Student: The target is phosphoglycolate phosphatase from an unclassified Bacillus, and the binder is a 63-residue minibinder.
Target sequence: MNFLWDFDGTIFDTYPSYTKLFREVTGNRIPEEEVRSQLKVSFGHAFSYFKLTEEESARMRREVRLIGVDAFKLFPGIEEVLKMADTNVIMTHKEKEDVQKVLEHHGLYHYFTEIVGQEDGFPRKPDPQAYRYLHDKYRIDLAIGDRALDLEPARILGIRTLSFQNRNSDADYYLDDYRDFEKKVWPLLEK
Starting binder sequence: MTPRERRYARLARQVLEQAEREGLSEEFAPYPLTTLEVLAKIREGDGVPVTPQTLIDYLQDPR

Predicted starting complex, target first:
Amino acid sequence: MNFLWDFDGTIFDTYPSYTKLFREVTGNRIPEEEVRSQLKVSFGHAFSYFKLTEEESARMRREVRLIGVDAFKLFPGIEEVLKMADTNVIMTHKEKEDVQKVLEHHGLYHYFTEIVGQEDGFPRKPDPQAYRYLHDKYRIDLAIGDRALDLEPARILGIRTLSFQNRNSDADYYLDDYRDFEKKVWPLLEK
Amino acid sequence: MTPRERRYARLARQVLEQAEREGLSEEFAPYPLTTLEVLAKIREGDGVPVTPQTLIDYLQDPR
């Protein structure tokens, strides 16, 4: 079984840290949950929605890359799922080098055969080209993500999908806790 | 085709037409109409205003 992963909100619970920074940049005026929900749509959307100034937007983009690698927490049970796959790959809009640093810090980099990031220059999700590249190379059995943007490229290619902590996306499987993956998802993948 | 699907198809064409007027045709050449229709559907489902400009802004967003 070969898995394709998004990074933010899928392997690592990054949005609490992004939310904290966003609130600091905007003077802590906006409730945490409101910020988090709009950031999960996209950063550019959140900047427009909350009407950030150009200076605030530039500060957010600069400082998000300065968040310490230890601030990002793993979702429970993720390593057990990574061990079950023959191959794991990542497709993300995040900088590939930043992803590598986070994975190395948590001792997980060795589970991943390839990371497709912003630097690789593929068209943005939901365009399937990056997923097609990885699928042609590794024959992906399952694409895993927390947003419709992560899943639709896979669905276009006929790759099975798992929506993590998101019941509103169209997917083949739904999971809220990776500790349940072997029991709830793995038997369905095998047939 | 449903009325919503017809609307997404129209939006996708308008994205490419606007991109051409703005000198962005080469940047947007990789995006087939079907991808742009799917993007419009996703963004609407996220509760975001869906216009040719907001779709262009998303596709040009570095992150």

Tutor: The structures here are computed models, and whether a mutation strengthens, weakens or preserves binding was likewise judged by computation, not measured.

Student: The first candidate is Val38Thr/Arg43Phe, both on the binder's helix 3. In the parent, Val38 rests against the target's Pro126 and Glu152, while Arg43 hydrogen-bonds to the target's Ser42. With Val38Thr/Arg43Phe, is binding to the target tightened or loosened?

Tutor: Tightened, by the computed ranking, so both mutations are carried into the new parent. Thr38 keeps the same two neighbors. Phe43 gives up the Ser42 bond and lies against the target's Val41 instead. A greasy ring beside a greasy valine is a plausible gain, but the two mutations came together and can't be credited separately.

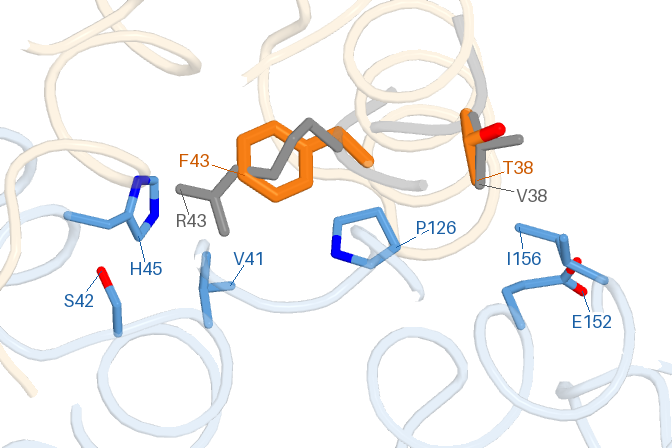
Close-up of Val38Thr/Arg43Phe, with the old side chains gray, the new ones orange and the target's residues, including Val41, Ser42, Pro126 and Glu152, blue. Each close-up shows one of several predicted models, with close polar atoms joined by dashes; the text goes by what most predictions agree on, which may be fewer bonds.

Student: Next is Thr35Ala/Tyr58Leu. Thr35, on helix 3, touches the target's Pro126 and Asp127 and hydrogen-bonds to Asp127. Tyr58, on helix 4, spreads over the target's Val41, Ser42, Arg124, Lys125 and Leu149. Its side chain bonds to the backbone of Lys125, and its own backbone bonds to Arg124. Could Thr35Ala/Tyr58Leu give the binder a tighter hold on the target?

Tutor: No, a much looser predicted hold, and the parent stays. Ala35 reaches only the target's Asp127, and Leu58 only Val41 and Ser42. Neither new side chain can hydrogen-bond, so the lost bonds, along with the lost contact area, probably explain the drop.

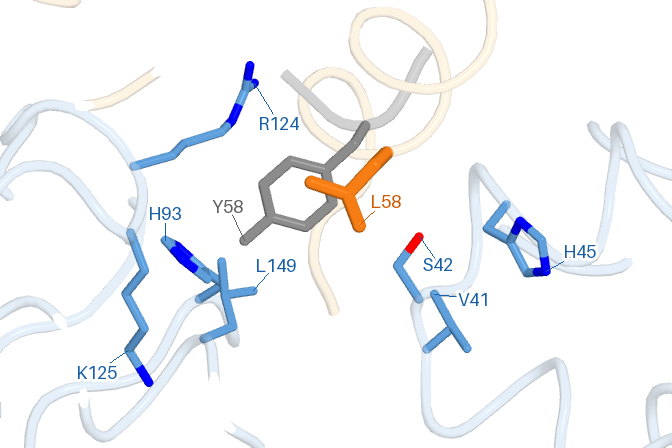
Close-up of Tyr58Leu beside the target's Val41, Ser42, Arg124, Lys125 and Leu149.

Student: Then Tyr31Leu/Asp46Asn/Val48Glu/Leu59Glu. Tyr31, in a loop, sits on the target's Pro123 and Asp127, and its side chain bonds to the backbone of Arg124. Asp46, on helix 3, has no lasting contact. Val48, in a loop, touches the target's Val41, and Leu59, on helix 4, only grazes Arg124. How's binding affected by Tyr31Leu/Asp46Asn/Val48Glu/Leu59Glu?

Tutor: Very negatively, according to the prediction; the parent is unchanged. The whole binder shifts on the target. Leu31 holds on to nothing, Asn46 touches the target's Val41, Glu48 moves to His45, and Glu59 still only grazes Arg124. The binder's Lys41 gains salt bridges to the target's Glu152 and Asp170, yet that doesn't rescue the candidate. Losing Tyr31's ring and hydroxyl is a likely part of the cost, though four mutations share the blame.

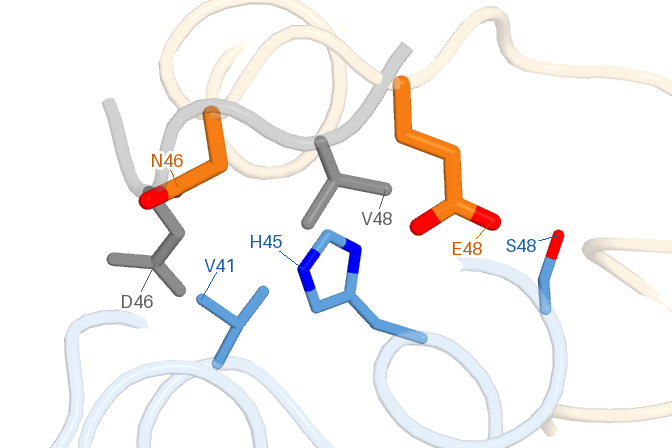
Close-up of Val48Glu and Asp46Asn near the target's Val41, His45 and Ser48, with the old binder laid onto the new pose.

Student: Now Thr38Leu/Leu39Phe/Asp46Glu/Pro62Leu. On helix 3, Thr38 touches the target's Pro126 and Glu152, Leu39 touches Pro126, and Asp46 touches nothing for long. Pro62, in the loop after helix 4, lies on the target's Arg61, and its backbone bonds to Gln118. Explain how Thr38Leu/Leu39Phe/Asp46Glu/Pro62Leu changes binding to the target.

Tutor: It erodes predicted binding, so the parent stays. Leu38 trades the target's Glu152 for Ile156, Phe39 stays on Pro126, and Glu46 merely brushes Val41. Leu62 leaves Arg61 for His93 and Arg124. Elsewhere Tyr31 loses its bond to the Arg124 backbone and Phe43 its contact with Val41, while Lys41 gains salt bridges. With gains and losses mixed, the contacts don't single out a cause.

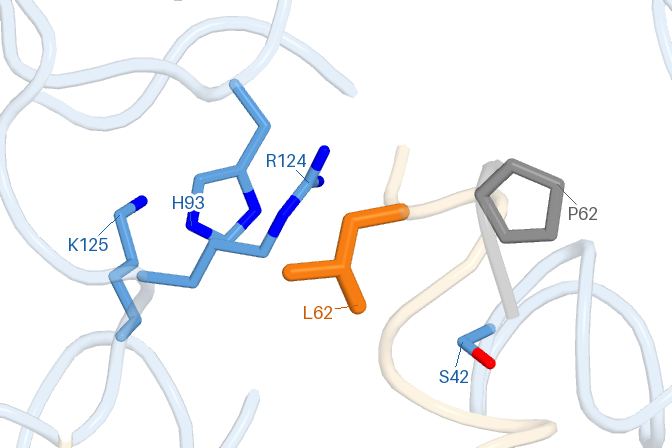
Close-up of Pro62Leu near the target's Ser42, His93, Arg124 and Lys125, with the old binder laid onto the new pose.

Student: The next candidate is Arg4Ala/Glu27Pro/Pro30Arg/Glu44Asp. Arg4 on helix 1, Glu27 on helix 2 and Glu44 on helix 3 all lack target contacts. Pro30, in a loop, just skims the target's Pro123, Asp127 and Gln129. Would you keep the Arg4Ala/Glu27Pro/Pro30Arg/Glu44Asp variant or drop it?

Tutor: Keep it; binding is predicted to improve, and all four mutations join the parent. Arg30 lies on the target's Pro123, and its side chain bonds to the backbone of Gly121. A long, polar side chain can reach a bond that proline's can't make, which may account for the gain. The other three still touch nothing, but their share can't be ruled out.

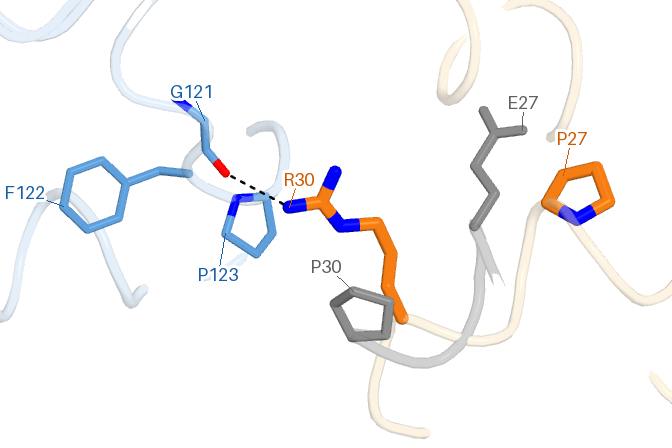
Close-up of Pro30Arg and Glu27Pro near the target's Gly121, Phe122 and Pro123.

Student: Consider Arg13Glu/Val48Arg/Gln53Glu/Gln60Glu. Arg13 on helix 1 and Gln53 and Gln60 on helix 4 are all clear of the target. Val48 touches the target's Val41. Does Arg13Glu/Val48Arg/Gln53Glu/Gln60Glu strengthen how the binder holds onto the target?

Tutor: No, binding is predicted to get much weaker, and the parent stands. On paper Arg48 looks busy: it hydrogen-bonds to the target's Gln38 and His45 and lies against Val41 and His45. The three new glutamates touch nothing. Arg30 does lose its contact with the target's Pro123, but the contacts don't really explain so large a fall.

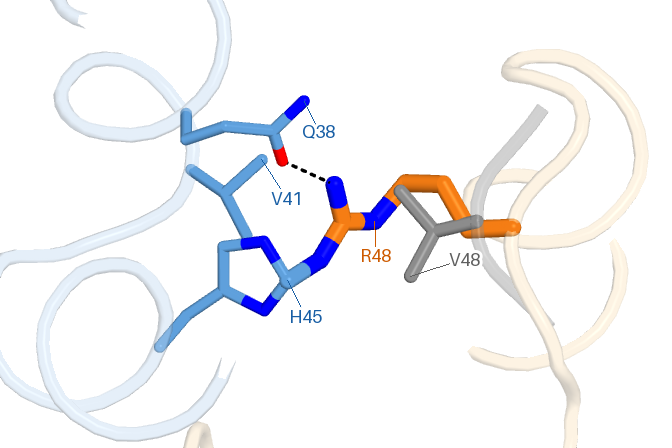
Close-up of Val48Arg near the target's Gln38, Val41 and His45.

Student: Next, Leu39Val/Asp61Leu. Leu39 sits on the target's Pro126. Asp61, in the loop after helix 4, lies against the target's Phe43 and Gly44, and its side chain bonds to their backbone. Its own backbone bonds to Arg124. With Leu39Val/Asp61Leu, is binding to the target tightened or loosened?

Tutor: Loosened, and heavily, in the predictions; no change to the parent. Val39 stays on the target's Pro126. Leu61 touches Gly44 and Arg61 and keeps the backbone bond to Arg124, but its side chain can't replace the lost hydrogen bonds. That is the likelier cause, though Leu39Val isn't cleared.

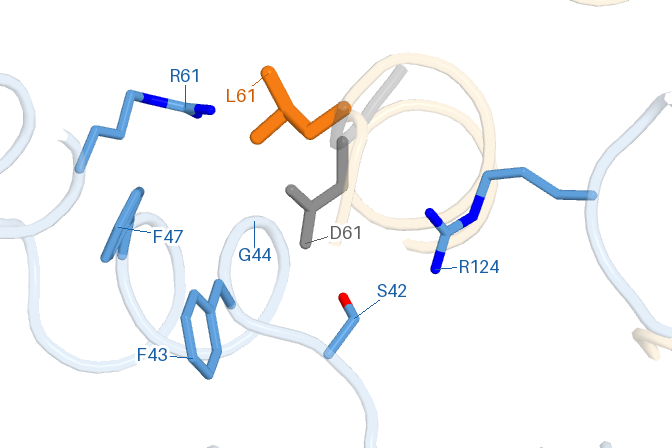
Close-up of Asp61Leu near the target's Phe43, Gly44, Arg61 and Arg124.

Student: Here is Arg30Gln/Leu59Trp/Asp61Leu/Pro62Ala. Arg30 holds the Gly121 backbone and touches Pro123, Leu59 grazes Arg124, Asp61 holds the backbone of Phe43 and Gly44, and Pro62 lies on Arg61 with its backbone bonded to Gln118, all of these partners being the target's. Could Arg30Gln/Leu59Trp/Asp61Leu/Pro62Ala give the binder a tighter hold on the target?

Tutor: No, a far looser hold is predicted, and the parent remains. Gln30 barely meets the target's Pro123, Leu61 keeps only Gly44, and Trp59 and Ala62 just graze Arg124. Several polar anchors vanish at once, which probably hurts, but the mutations can't be ranked against each other.

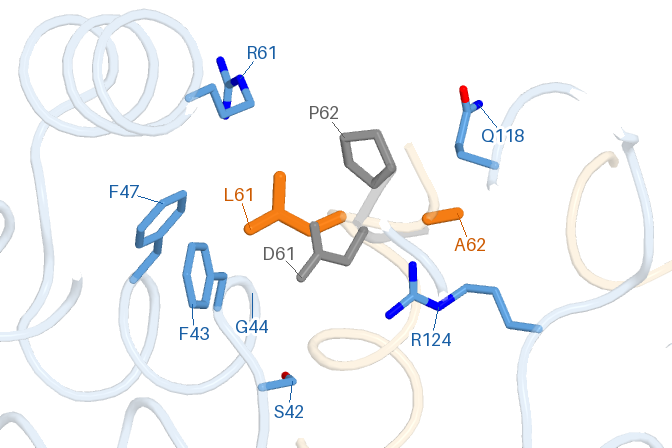
Close-up of Asp61Leu and Pro62Ala near the target's Phe43, Gly44, Arg61, Gln118 and Arg124.

Student: What about Tyr58Trp/Leu59Phe/Asp61Gly/Pro62Val? In the parent, Tyr58 covers the target's Ser42, Arg124, Lys125 and Leu149 and makes its two hydrogen bonds. Leu59, Asp61 and Pro62 make the contacts just described. How's binding affected by Tyr58Trp/Leu59Phe/Asp61Gly/Pro62Val?

Tutor: Negatively, and strongly so in the model; the parent is kept. Trp58 retains both of Tyr58's hydrogen bonds and adds the target's His93, while Phe59 settles on Arg124. Gly61, however, only brushes Arg124, and Val62 only Gly44. Glycine has no side chain to bond the target's backbone, so position 61 is a reasonable suspect.

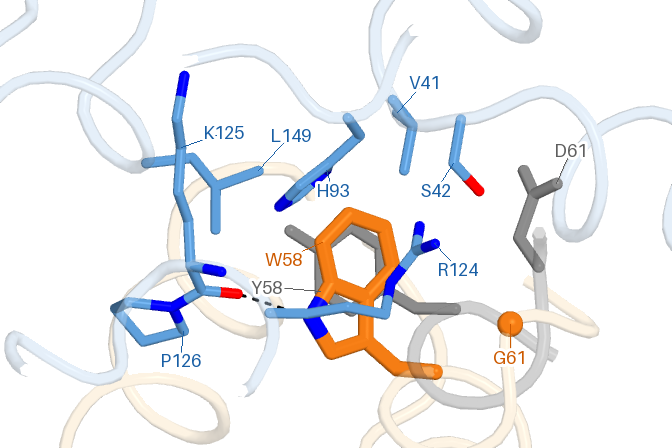
Close-up of Tyr58Trp and Asp61Gly near the target's Ser42, His93, Arg124, Lys125 and Leu149.

Student: Now Lys41His/Arg63Trp. Lys41, on helix 3, forms a salt bridge with the target's Glu152. Arg63, the last residue, pairs with the target's Glu95 and Asp98, touches Phe43, Val64 and Lys94, and bonds to Arg124 through its backbone. Explain how Lys41His/Arg63Trp changes binding to the target.

Tutor: It weakens predicted binding, so the parent holds its place. His41 makes no lasting contact. Trp63 keeps the target's Phe43 and Val64 and the backbone bond, and it escapes the like charge of Lys94. Even so, both positions lose their pairing with target acids, the probable cost.

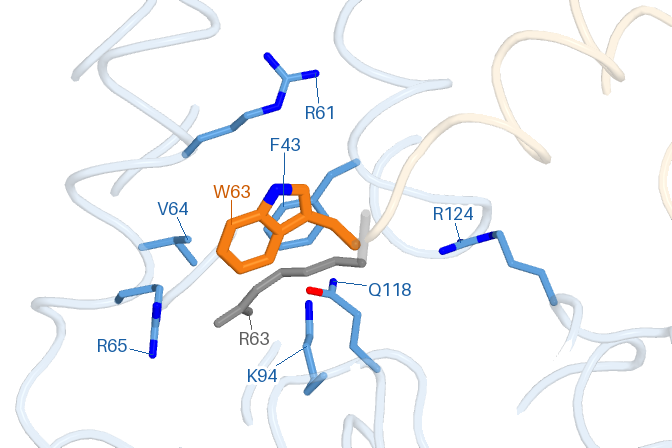
Close-up of Arg63Trp near the target's Phe43, Val64, Lys94 and Arg124.

Student: Then Tyr31Val/Thr38Ser/Asp57Met/Asp61Gln. Tyr31, Thr38 and Asp61 have their usual contacts, and Asp57, on helix 4, hydrogen-bonds to the target's Ser48. Would you keep the Tyr31Val/Thr38Ser/Asp57Met/Asp61Gln variant or drop it?

Tutor: Drop it; predicted binding suffers badly. Val31 loses all its contacts, and Ser38 keeps the target's Pro126 but not Glu152. Met57 lies on Gly44 and Ser48 without the hydrogen bond. Gln61 bonds to the target's Arg61 rather than to the backbone of Phe43 and Gly44. Lost polar contacts again seem the likeliest reason, spread over several positions.

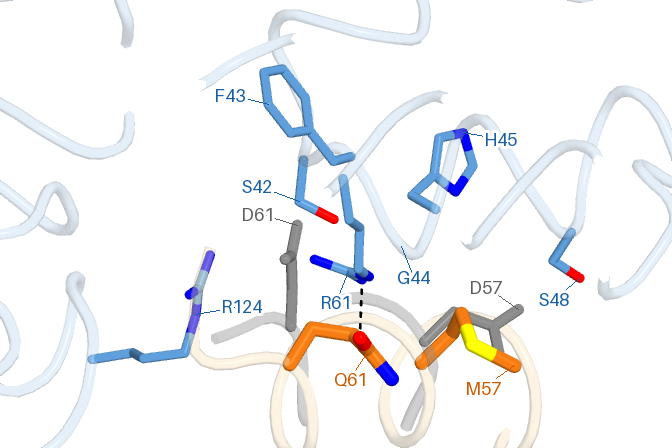
Close-up of Asp61Gln and Asp57Met near the target's Phe43, Gly44, Ser48 and Arg61.

Student: Next, Thr35Trp/Arg63Trp, from the same parent. Thr35 touches the target's Pro126 and hydrogen-bonds to Asp127, and Arg63 has its acid pairings. Does Thr35Trp/Arg63Trp strengthen how the binder holds onto the target?

Tutor: No, binding is expected to be much weaker, and the parent stays. Trp35 still covers the target's Pro126 and Asp127 but loses the hydrogen bond, and Tyr31 loses touch with Asp127. Trp63 rests on Phe43, Arg61 and Val64 without any salt bridge. Bulk seems a poor substitute for those polar links.

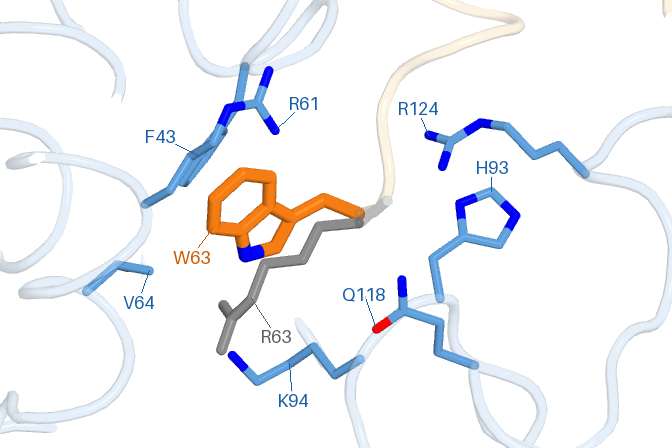
Close-up of Arg63Trp near the target's Phe43, Arg61, Val64, Lys94 and Arg124.

Student: Now Glu37Ala/Leu55Phe. Glu37 is on helix 3 and Leu55 on helix 4, and neither touches the target. With Glu37Ala/Leu55Phe, is binding to the target tightened or loosened?

Tutor: Tightened, the predictions say, and both mutations enter the parent. Ala37 and Phe55 don't touch the target either, so the contacts offer no explanation, and the two aren't separated.

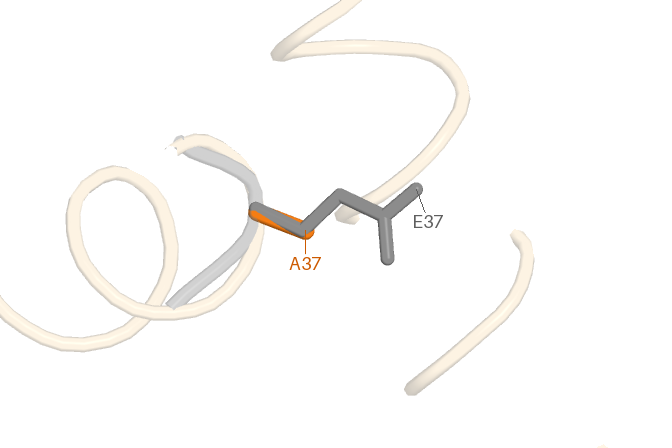
Close-up of Glu37Ala, with no target residue close enough to be drawn.

Student: The following candidate is Leu39Tyr/Tyr58Thr/Pro62Thr/Arg63Leu. The old residues touch the target's Pro126 (Leu39), the Ser42, Arg124, Lys125 and Leu149 patch (Tyr58), Arg61 and Gln118 (Pro62), and Glu95 and Asp98 (Arg63). Could Leu39Tyr/Tyr58Thr/Pro62Thr/Arg63Leu give the binder a tighter hold on the target?

Tutor: No, the modelled hold is far looser, and the parent is retained. Tyr39 gains a bond to the backbone of the target's Lys125. Thr58, though, is left with Ser42 and its backbone bond to Arg124, Thr62 has only glancing contacts, and Leu63 swaps salt bridges for Phe43, Arg61 and Val64. The smaller side chain at 58 and the missing charge at 63 both plausibly cost binding.

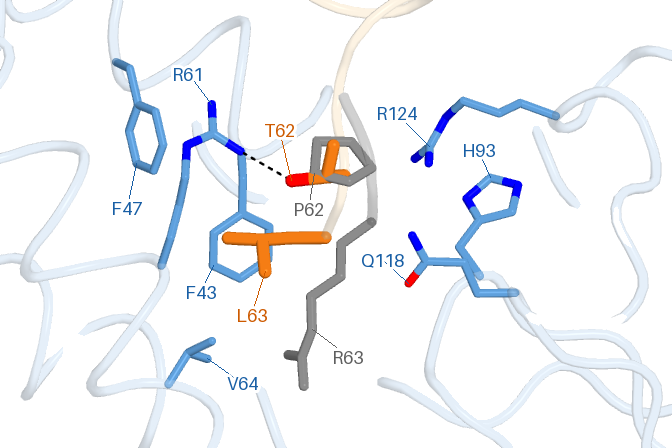
Close-up of Arg63Leu and Pro62Thr near the target's Phe43, Arg61, Val64, Gln118 and Arg124.

Student: Take Asp57Ser/Leu59Glu. Asp57 touches and hydrogen-bonds to the target's Ser48, while Leu59 grazes Arg124. How's binding affected by Asp57Ser/Leu59Glu?

Tutor: Negatively, by prediction, so the parent stays. Glu59 gains a salt bridge to the target's Arg124, but Ser57 only skims Gly44, His45 and Ser48. Serine is shorter and uncharged, so the lost Ser48 bond may outweigh the new salt bridge.

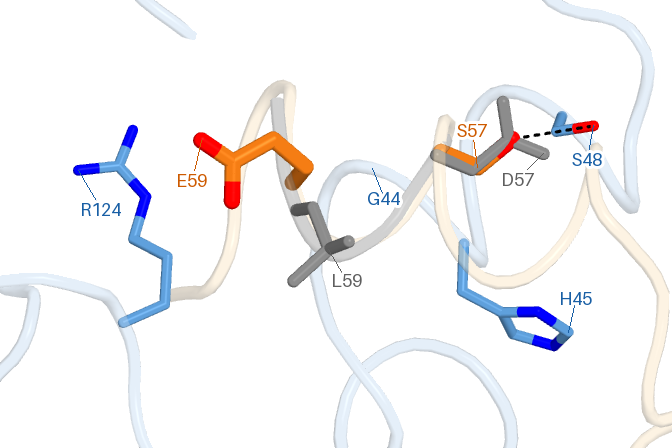
Close-up of Asp57Ser and Leu59Glu near the target's Gly44, His45, Ser48 and Arg124.

Student: Then Ile42Phe/Val48Ile/Tyr58Phe/Arg63Ser. Ile42, on helix 3, fills in against the target's Pro126, Ala148, Leu149 and Glu152. Val48 touches Val41 and His45, and Tyr58 and Arg63 are as before. Explain how Ile42Phe/Val48Ile/Tyr58Phe/Arg63Ser changes binding to the target.

Tutor: It badly erodes predicted binding, and the parent is unchanged. Phe42 loses only the target's Pro126, and Ile48 keeps both neighbors. Phe58 lacks the hydroxyl, so the bond to the Lys125 backbone goes, and Ser63 barely reaches Gln118. Lost polar links at 58 and 63 are the likelier culprits, though not isolated.

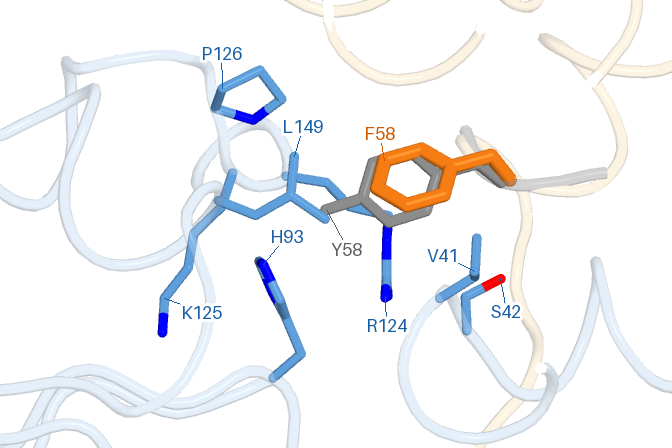
Close-up of Tyr58Phe near the target's Ser42, Arg124, Lys125 and Leu149.

Student: And Pro32His/Phe43Leu? Pro32, in a loop, just grazes the target's Asp127, and Phe43 lies on Val41. Would you keep the Pro32His/Phe43Leu variant or drop it?

Tutor: Drop it; binding is predicted to be far worse. The model doesn't settle on a trustworthy placement for this candidate, so its new contacts can't be read and the cause stays open.

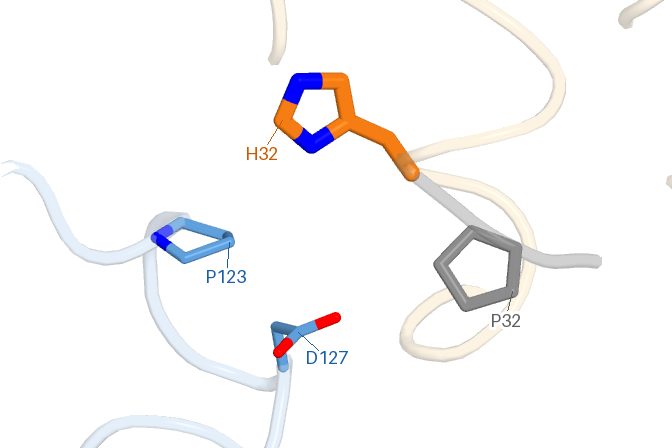
Close-up of Pro32His near the target's Pro123 and Asp127, with the variant laid onto the earlier design's pose.

Student: Which design stands at the end?

Tutor: The parent that took in Glu37Ala/Leu55Phe. It also carries Arg4Ala, Glu27Pro, Pro30Arg, Val38Thr, Arg43Phe and Glu44Asp, and it is predicted to bind far better than the start.
Final binder sequence: MTPAERRYARLARQVLEQAEREGLSEPFARYPLTTLATLAKIFDGDGVPVTPQTFIDYLQDPR

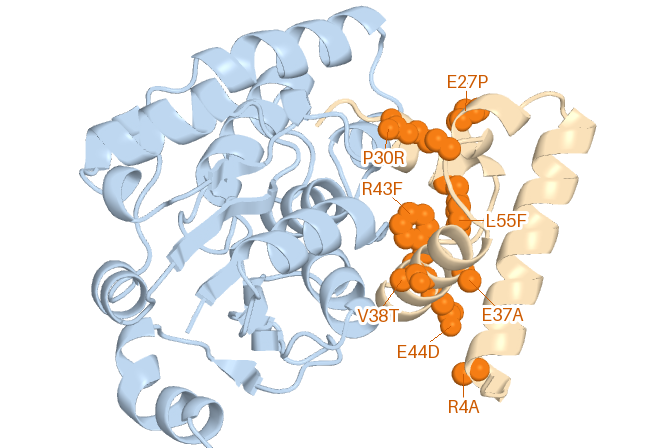
The whole final complex, with the target pale blue, the binder pale orange and the side chains that differ from the start shown as orange spheres.

Student: So what does this target want from a binder?

Tutor: The predictions favor a greasy core ringed by specific polar anchors. On helix 3, Ile42 and Leu39 cover the target's Pro126, with Ile42 reaching Leu149 too, and Phe43 meets Val41. Thr35 adds a hydrogen bond to Asp127, and Lys41 pairs with Glu152 and Asp170. Tyrosines are favored at 31 and 58, where a ring and a hydroxyl work together; every replacement tried there sits in a losing candidate. Asp61 suits the exposed backbone of the target's Phe43 and Gly44, Asp57 suits Ser48, and Arg63 suits the acids Glu95 and Asp98. Arg30 probably helps by reaching Gly121.

What to avoid, on these predictions, is trading those anchors for greasy or merely bulkier side chains: Leu at 61, Trp at 35 or Leu at 63 keeps some contact but loses the polar link. New contacts alone are no guarantee either, as Val48Arg shows. Most of these mutations were tested in groups, so each position's lesson is a strong hint rather than an isolated result.